Mutations in a minibinder for an FAD-binding domain-containing protein

The target is an FAD-binding domain-containing protein from Pseudomonadota.

Target sequence: MPDYDVLIVGGGPVGAALARGLRDGRSVALLEARPEDALPLDPRPIALSHGSRLILDRLGVWEALKPATPIARIHISQRGGFGQVELDHEEAGLPALGYVVDYSRLSAHLSELLPGACDYFKGASVLTIGSEADAARVDYQVGTTLAQATARLVAVADGGALRGVAQARTRDYQQVAVTAEVTSSRPHRNVAYERFTPDGPLALLPSGERLALVWSTKPARAQQLCIMAEREFLHDLQQAFGQRLGTFEAASSRASFPLTLKVAGSLPVSRAIVLGNAAQTLHPVAGQGFNLGLRDAWELSTAINAAASEEIGAASMLAAFAARRRVDRGGGIWFTDILVRLFSNDIGPLRVARGMGLALLGAVPPVKDFVVRRMTFGARG

Starting binder: EDPIERFRRIGPDTVFEALDVVDEDEAAGGDDEDLIRRIRFLASVAYIYLQFYFSVYAERDIIKELQ

Predicted structure:
Amino acid sequence: MPDYDVLIVGGGPVGAALARGLRDGRSVALLEARPEDALPLDPRPIALSHGSRLILDRLGVWEALKPATPIARIHISQRGGFGQVELDHEEAGLPALGYVVDYSRLSAHLSELLPGACDYFKGASVLTIGSEADAARVDYQVGTTLAQATARLVAVADGGALRGVAQARTRDYQQVAVTAEVTSSRPHRNVAYERFTPDGPLALLPSGERLALVWSTKPARAQQLCIMAEREFLHDLQQAFGQRLGTFEAASSRASFPLTLKVAGSLPVSRAIVLGNAAQTLHPVAGQGFNLGLRDAWELSTAINAAASEEIGAASMLAAFAARRRVDRGGGIWFTDILVRLFSNDIGPLRVARGMGLALLGAVPPVKDFVVRRMTFGARG
Amino acid sequence: EDPIERFRRIGPDTVFEALDVVDEDEAAGGDDEDLIRRIRFLASVAYIYLQFYFSVYAERDIIKELQ
Repeated sequence: MPDYDVLIVGGGPVGAALARGLRDGRSVALLEARPEDALPLDPRPIALSHGSRLILDRLGVWEALKPATPIARIHISQRGGFGQVELDHEEAGLPALGYVVDYSRLSAHLSELLPGACDYFKGASVLTIGSEADAARVDYQVGTTLAQATARLVAVADGGALRGVAQARTRDYQQVAVTAEVTSSRPHRNVAYERFTPDGPLALLPSGERLALVWSTKPARAQQLCIMAEREFLHDLQQAFGQRLGTFEAASSRASFPLTLKVAGSLPVSRAIVLGNAAQTLHPVAGQGFNLGLRDAWELSTAINAAASEEIGAASMLAAFAARRRVDRGGGIWFTDILVRLFSNDIGPLRVARGMGLALLGAVPPVKDFVVRRMTFGARG
Repeated sequence: EDPIERFRRIGPDTVFEALDVVDEDEAAGGDDEDLIRRIRFLASVAYIYLQFYFSVYAERDIIKELQ
């Protein structure tokens, strides 16, 4: 008999969502590498999709994530050029284009719920994942102590699954995102702004009464932005963004994180699966990595909840899950890679633009429900 | 009419119309740097449309189920 029905590797929001979604009567453990006394994560805004909001509501956690600021409109512009595009939630047929939350706060809240949802082990670093007859085995380390556990299913949700994943592919975009909360003299009115600059995109997301800034640029420039005096930072921000929000009056402590794409290869281990092929993107309103990971967690929990205990982690269950998730997971990687290439001078713009045209023709899956939910960008072309 | 056919006509046509405008500027001998900037903006807009359509499309079943 395995020690657990489900063993979750990673206590971030995706792993926590999976644990929260499993019905009573399943034996569940979660291994989190960060120790109990780990410092809080740096603040980082993400935009949750409407589907993600509904999932979080079903998990009983949406109300605790407030404030979550709805995005009613997205304004897209480019520095030094003409052309503006605005997306409106009413044209999209959605109650909002997204909901801005702080990832660190989301992560912390979901972590607080873990002791009530599973056997929760902090400071547990997974070393290897292997197969046994009717179980997967996880070898892990707590401090200097080696330990192991067996489960019918091992779900890896550690933001890219660097441990236990063979042949993970990493692409370094040589870009760094600088984040801060900024105060403007004019209210945002639930408009998210994306402005393309020669150094990278600059995004301002509505966040309560303030704006959550995500400023992607080259590493040397990002370093300067993080260390310069607040007055200089606000001046540079004002020059990059323009006057549409009036003047920028204050900024919170600045943080940064590198922009990389990590794509987990297949796990060559039966009864093990990777959730949320974590990708960091330059497009802040997309939030695709977390939204996709949350969908993975929801779909997997639904499959587990419907299964007899003996079927948990069986090859047929995992194959059905993989088939259901293939298009979403592949599409997110493709869009992220294209966005970064658009801001790079490494590839000719015409070749990229033509590739996007061909991809448009091939990337839309056939679905009977598409017409019911008519989506137009309100072309202002 | 088939909704996928409609989407293919409306979405791709918008992108291709934007590319046609850029091609006209190129034929007129415009500044190469200005042309590249315009192409990047139009491609970025097309990418955002694609990303948004894909996101909404991918979530239609879960939105219907959980509403």

Every structure and binding outcome here is computed, and none has been measured.

Problem: Binder Phe54, on the second helix, rests against target Gly331 and Phe335. Does Phe54→Tyr improve predicted binding, or is it a liability?

Solution: Neither; it is neutral. The binder shifts, and tyrosine keeps both contacts while hydrogen-bonding to the backbone of target Val327 and Asp328. Those bonds may only repay the cost of taking the hydroxyl out of water. The parent sequence, meaning the best design so far, stays unchanged.

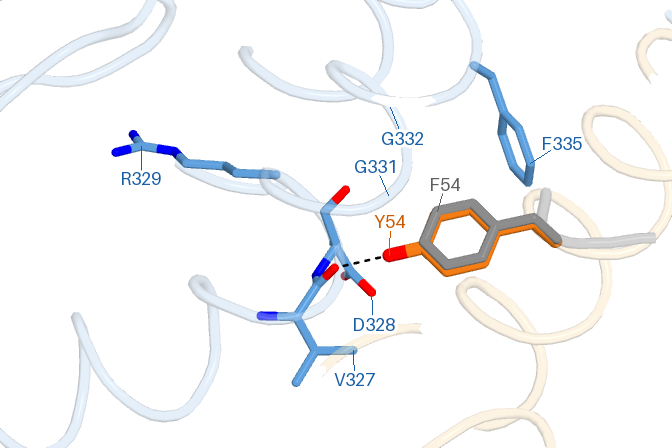
Phe54→Tyr, with the old side chain gray, the new one orange, and target residues including Val327, Asp328 and Phe335 blue. Dashes in these pictures mark polar contacts in a single prediction; the text follows the consensus of the predictions, so the two can differ.

Problem: Farther along that helix, binder Ile62 lies against target Arg295 and Trp298. Is it true that Ile62→Tyr would leave binding unaffected?

Solution: No, predicted binding drops, so isoleucine stays. The ring may be too bulky here, but the variant cannot be placed reliably enough to tell.

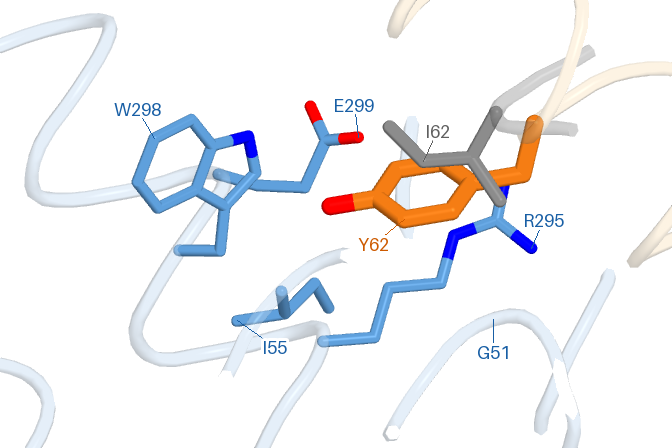
Ile62→Tyr beside target Ile55, Arg295 and Trp298.

Problem: Binder Pro12, on the first helix, has no consistent partner, while Ile62 meets target Arg295 and Trp298. How do Pro12→Val and Ile62→Asn together change binding?

Solution: They leave predicted binding about as it is. The pose is uncertain, so contacts offer no explanation, and neither mutation can be judged alone. Neither is kept.

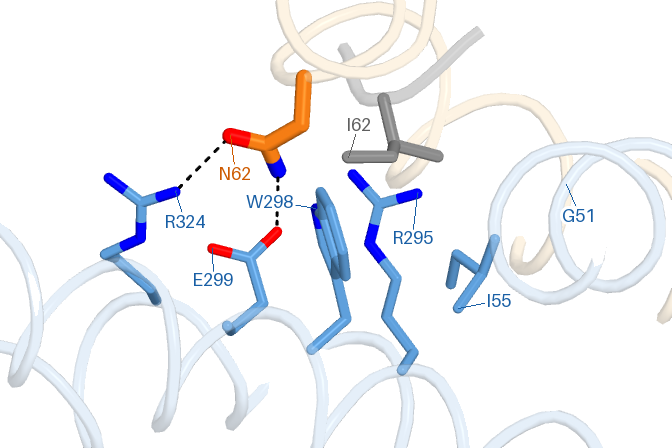
Ile62→Asn beside target Ile55, Arg295, Trp298 and Arg324.

Problem: Binder Ser55, on the second helix, only grazes target Gln288. Is the Ser55→Gln variant predicted to bind more strongly?

Solution: Yes, it appears to, and it becomes the parent sequence. Glutamine reaches target Ser49, probably spanning a gap that serine is too short to fill. The binder also shifts, bringing its Phe41 against target Gln84 and Val85, so the benefit may extend beyond the mutated site.

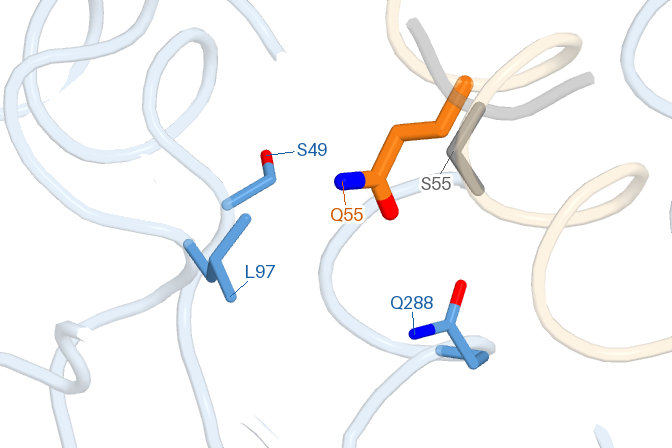
Ser55→Gln with target Ser49, Leu97 and Gln288.

Problem: On the first helix, binder Pro12 now touches target Trp334, while binder Asp25 makes no lasting contact. How would you describe the joint impact of Pro12→Leu and Asp25→Leu on predicted binding?

Solution: Positive, most likely, and both are carried forward. Leu12 meets target Val367 and Phe370, while Leu25 still lacks a partner. The pose changes, moving binder Phe7 from target Phe335 to Leu87, Glu91 and Ala92. Leucine plausibly suits the nonpolar pair it reaches, but neither mutation can take the credit alone.

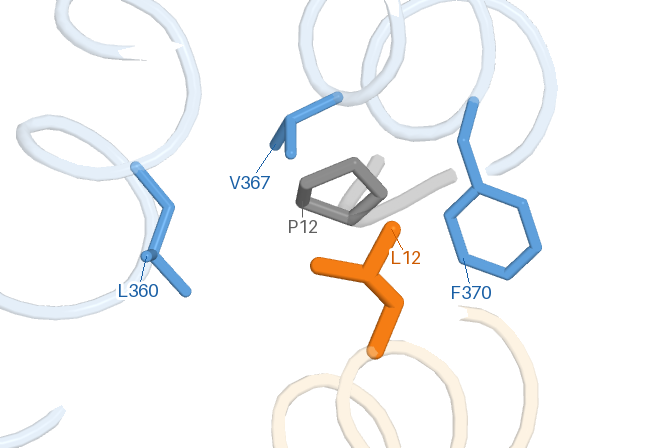
Pro12→Leu near target Leu360, Val367 and Phe370, with the old binder laid onto the new pose.

Problem: Binder Arg40, on the second helix, hydrogen-bonds to target Asn345 and the backbone of Leu342. Does Arg40→Glu improve binding, or is it a liability?

Solution: Neither; the prediction is neutral, and arginine stays. Glutamate loses those bonds but still touches Leu342. New salt bridges, from binder Asp20 and Glu26 to target Arg380 and Arg354 respectively, may compensate.

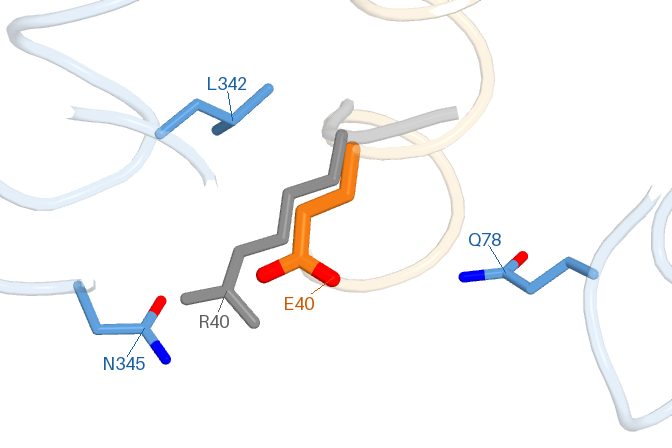
Arg40→Glu with target Gln78, Leu342 and Asn345.

Problem: Binder Leu50, midway along the second helix, leans on target Phe335. Is it true that Leu50→Met would leave binding unaffected?

Solution: Yes, predicted binding is essentially unaffected. Methionine meets the same ring, suggesting that either of these similarly sized nonpolar side chains can cover it. The parent sequence keeps leucine.

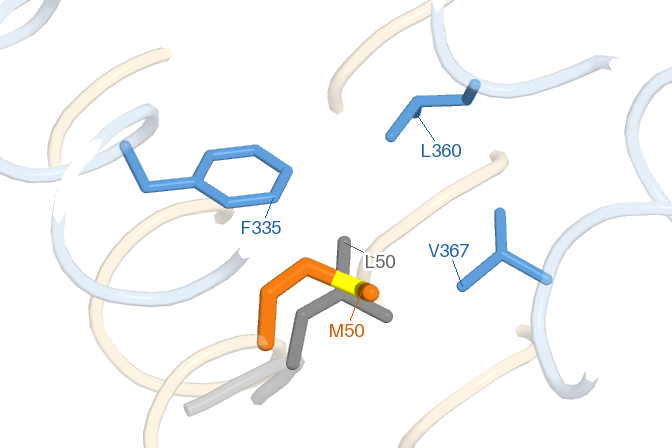
Leu50→Met among target Phe335, Leu360 and Val367.

Problem: Binder Asp23, on the first helix, forms a salt bridge with target Arg354. Explain how Asp23→Gln changes binding.

Solution: It leaves predicted binding as is, and aspartate stays. Glutamine finds no regular partner, so the bridge probably contributes little, as often happens when water competes for both charges.

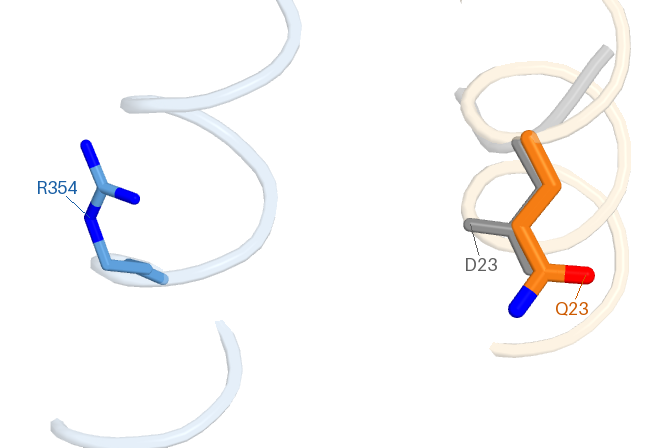
Asp23→Gln with target Arg354.

Problem: Binder Val56, on the second helix, touches Leu94 in a target loop. Is the Val56→Leu variant predicted to bind more strongly?

Solution: Yes, it appears stronger, and Leu56 joins the parent sequence. Its partner is still Leu94, while nearby contacts rearrange, with binder Phe52 replacing Ile48 against target Leu87. Leucine's longer reach may improve the fit, and it also generally suits a helix better than valine does.

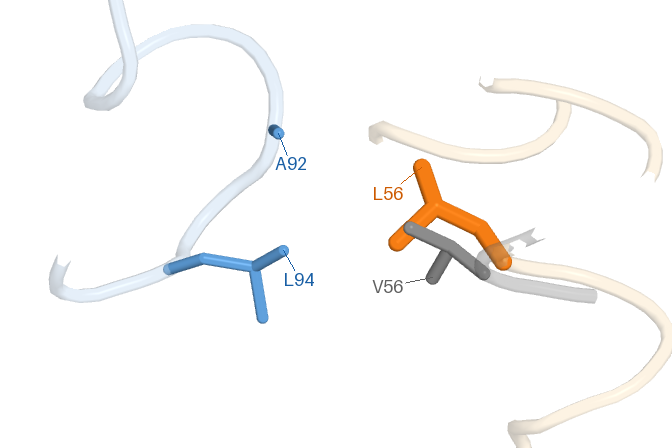
Val56→Leu beside target Ala92 and Leu94.

Problem: Binder Pro3, early in the first helix, touches target Ala92. Binder Phe41, on the second, spreads across target Ile76, Ser77 and Phe82 through Val85. What is the impact of Pro3→Ala with Phe41→Leu on predicted binding?

Solution: Negative, most likely, so both are dropped. Ala3 still touches Ala92, but Leu41 retains only target Gly83. Losing the broad aromatic face is a plausible cause, although this pair does not isolate it.

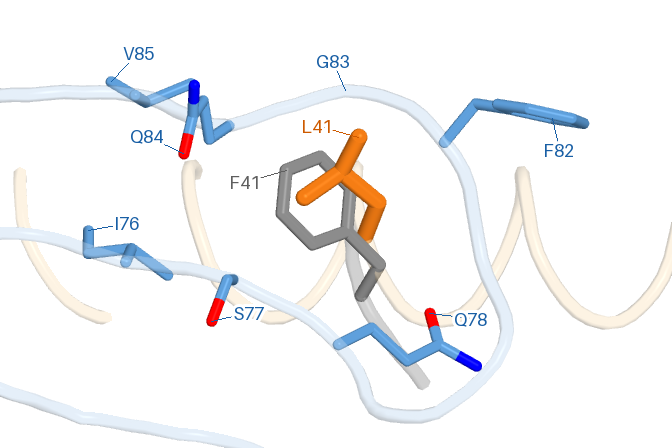
Phe41→Leu with target Ile76 through Gln78 and Phe82 through Val85.

Problem: Binder Ala43, on the second helix, just brushes target Leu342. Does Ala43→Tyr improve binding, or is it a liability?

Solution: Neither; it is predicted to be neutral, and alanine stays. Tyrosine lodges among target residues including Leu342, Ile347, Met356 and Leu360, and hydrogen-bonds to the backbone of Ala353 and Gly357. Losses elsewhere, such as the salt bridge from binder Asp13 to target Arg374, may cancel the gain. More contacts need not mean a better design.

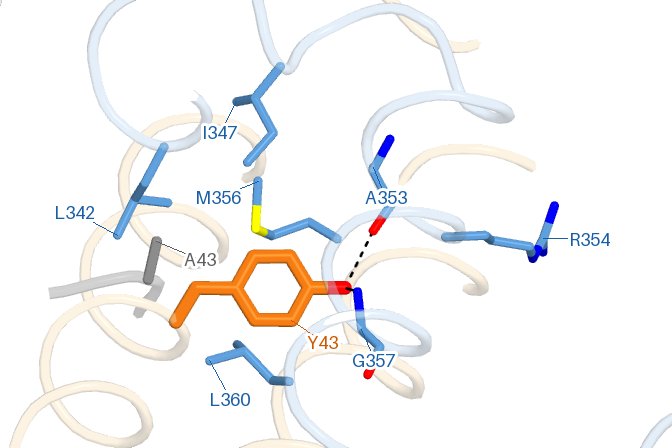
Ala43→Tyr among target Leu342, Ile347, Ala353, Met356, Gly357 and Leu360.

Problem: Next along the helix, binder Ser44 sits against target Phe196. Is it true that Ser44→Gly would leave binding unaffected?

Solution: No, predicted binding rises, and Gly44 is kept. Glycine only skims target Phe196 and Phe343, but binder Ile48 gains contact with target Glu194, binder Tyr49 with target Val85, and binder Gln51 hydrogen-bonds to target Thr336. Removing a hydroxyl from this aromatic neighborhood may let the helix settle more snugly, outweighing glycine's usual cost to helix stability.

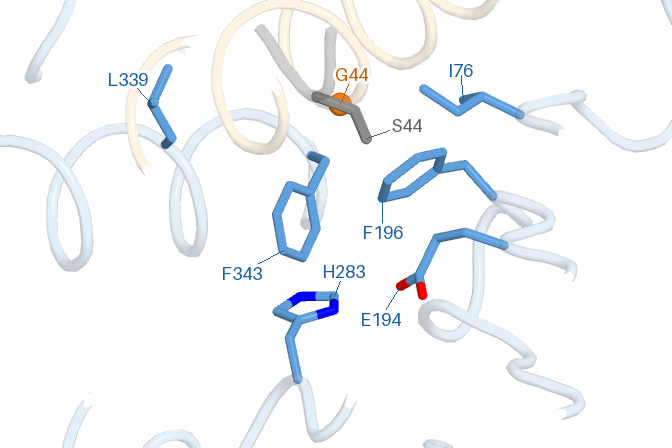
Ser44→Gly near target Glu194, Phe196, His283 and Phe343.

Problem: Binder Phe41 now covers target Ile76 through Gln78 and Gly83 through Val85, mostly strand residues. How does Phe41→Ser change binding?

Solution: It erodes predicted binding severely, so phenylalanine stays. Ser41 offers only a backbone hydrogen bond to target Gln78. As leucine also suggests, a smaller side chain seems unable to cover the surface that the ring spans.

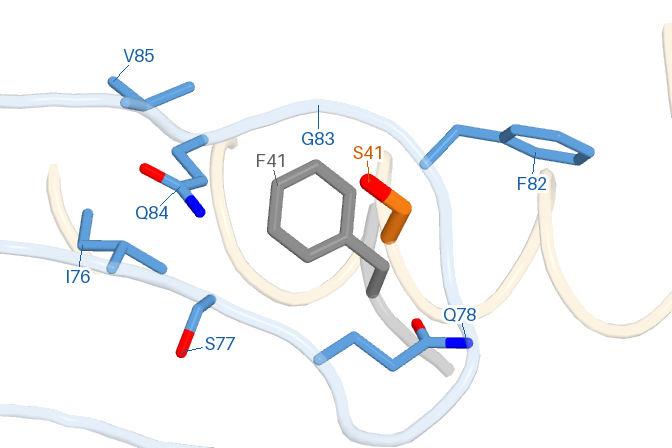
Phe41→Ser with target Ile76 through Gln78 and Phe82 through Val85.

Problem: Gln67, at the binder's C-terminus, hydrogen-bonds to target His50. Is the Gln67→Glu variant predicted to bind more strongly?

Solution: No, it appears comparable and is not kept. Glutamate has similar reach and also bonds to His50, so the added charge seems to bring little.

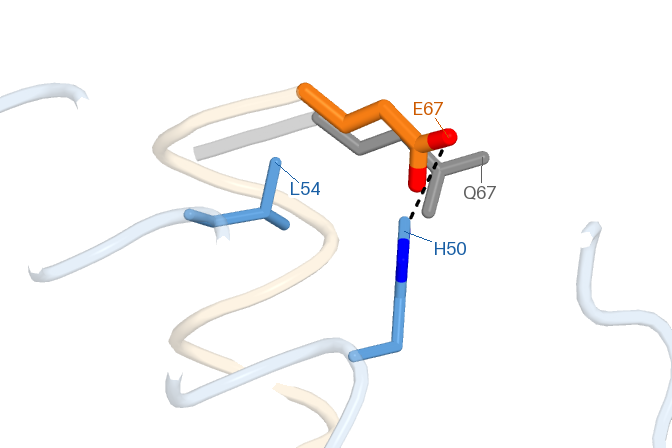
Gln67→Glu beside target His50 and Leu54.

Problem: In the parent sequence, Gln67 still bonds to target His50. How would you describe the impact of Gln67→Asn on predicted binding?

Solution: Negligible, most likely, and glutamine stays. The shorter asparagine loses the bond and makes only glancing contact with target Leu54. Since keeping and losing the bond give similar results, it probably matters little.

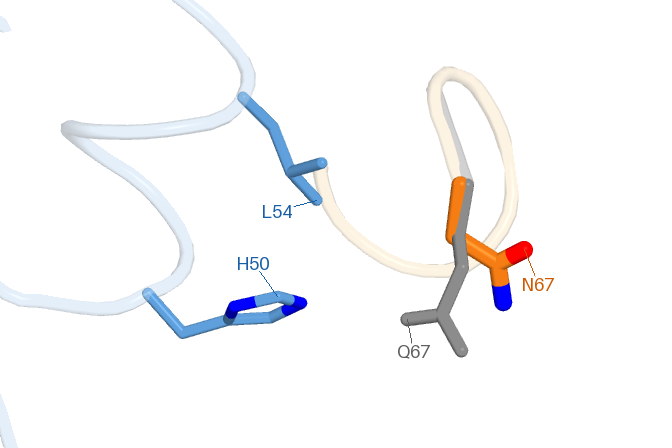
Gln67→Asn beside target His50 and Leu54.

The best design carries Pro12→Leu, Asp25→Leu, Ser44→Gly, Ser55→Gln and Val56→Leu. Its predicted binding is far better than that of the starting binder, and its interface is modelled with confidence.

Final sequence: EDPIERFRRIGLDTVFEALDVVDELEAAGGDDEDLIRRIRFLAGVAYIYLQFYFQLYAERDIIKELQ

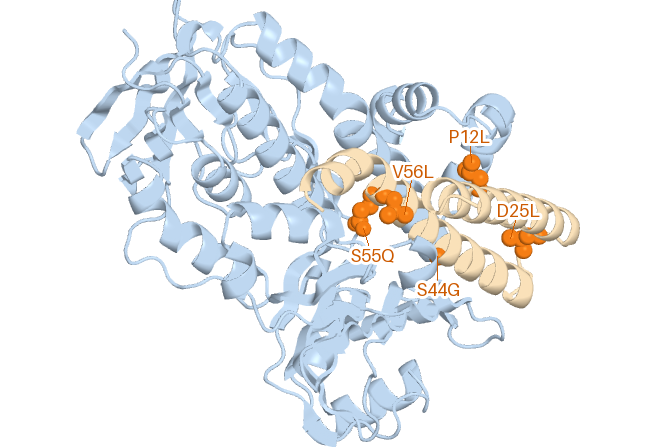
The whole final complex, with the target pale blue, the binder pale orange, and side chains that differ from the start as orange spheres.

What, then, does this target want from a binder? The predictions favor an interface carried mainly by the second helix. The clearest requirement is a broad aromatic side chain at binder position 41, across the target strands bearing Ile76 and Val85. Binder Tyr47, Ile48 and Phe52 add nonpolar packing, and Glu59 pairs with target Arg295, though no variant tests these positions.

Along that helix, the predictions favor glycine over serine at 44, glutamine's polar reach at 55, and leucine over valine at 56. On the first helix they favor leucines at 12 and 25 as a pair, of which only Leu12 is seen touching the target. Binder positions 23, 40, 43, 50, 54 and 67 tolerate the substitutions tried without gaining from them.

Above all, the predictions argue against shrinking Phe41. They also favor keeping isoleucine at binder position 62, against target Trp298: tyrosine fares worse there, and both variants that replace it leave the pose uncertain.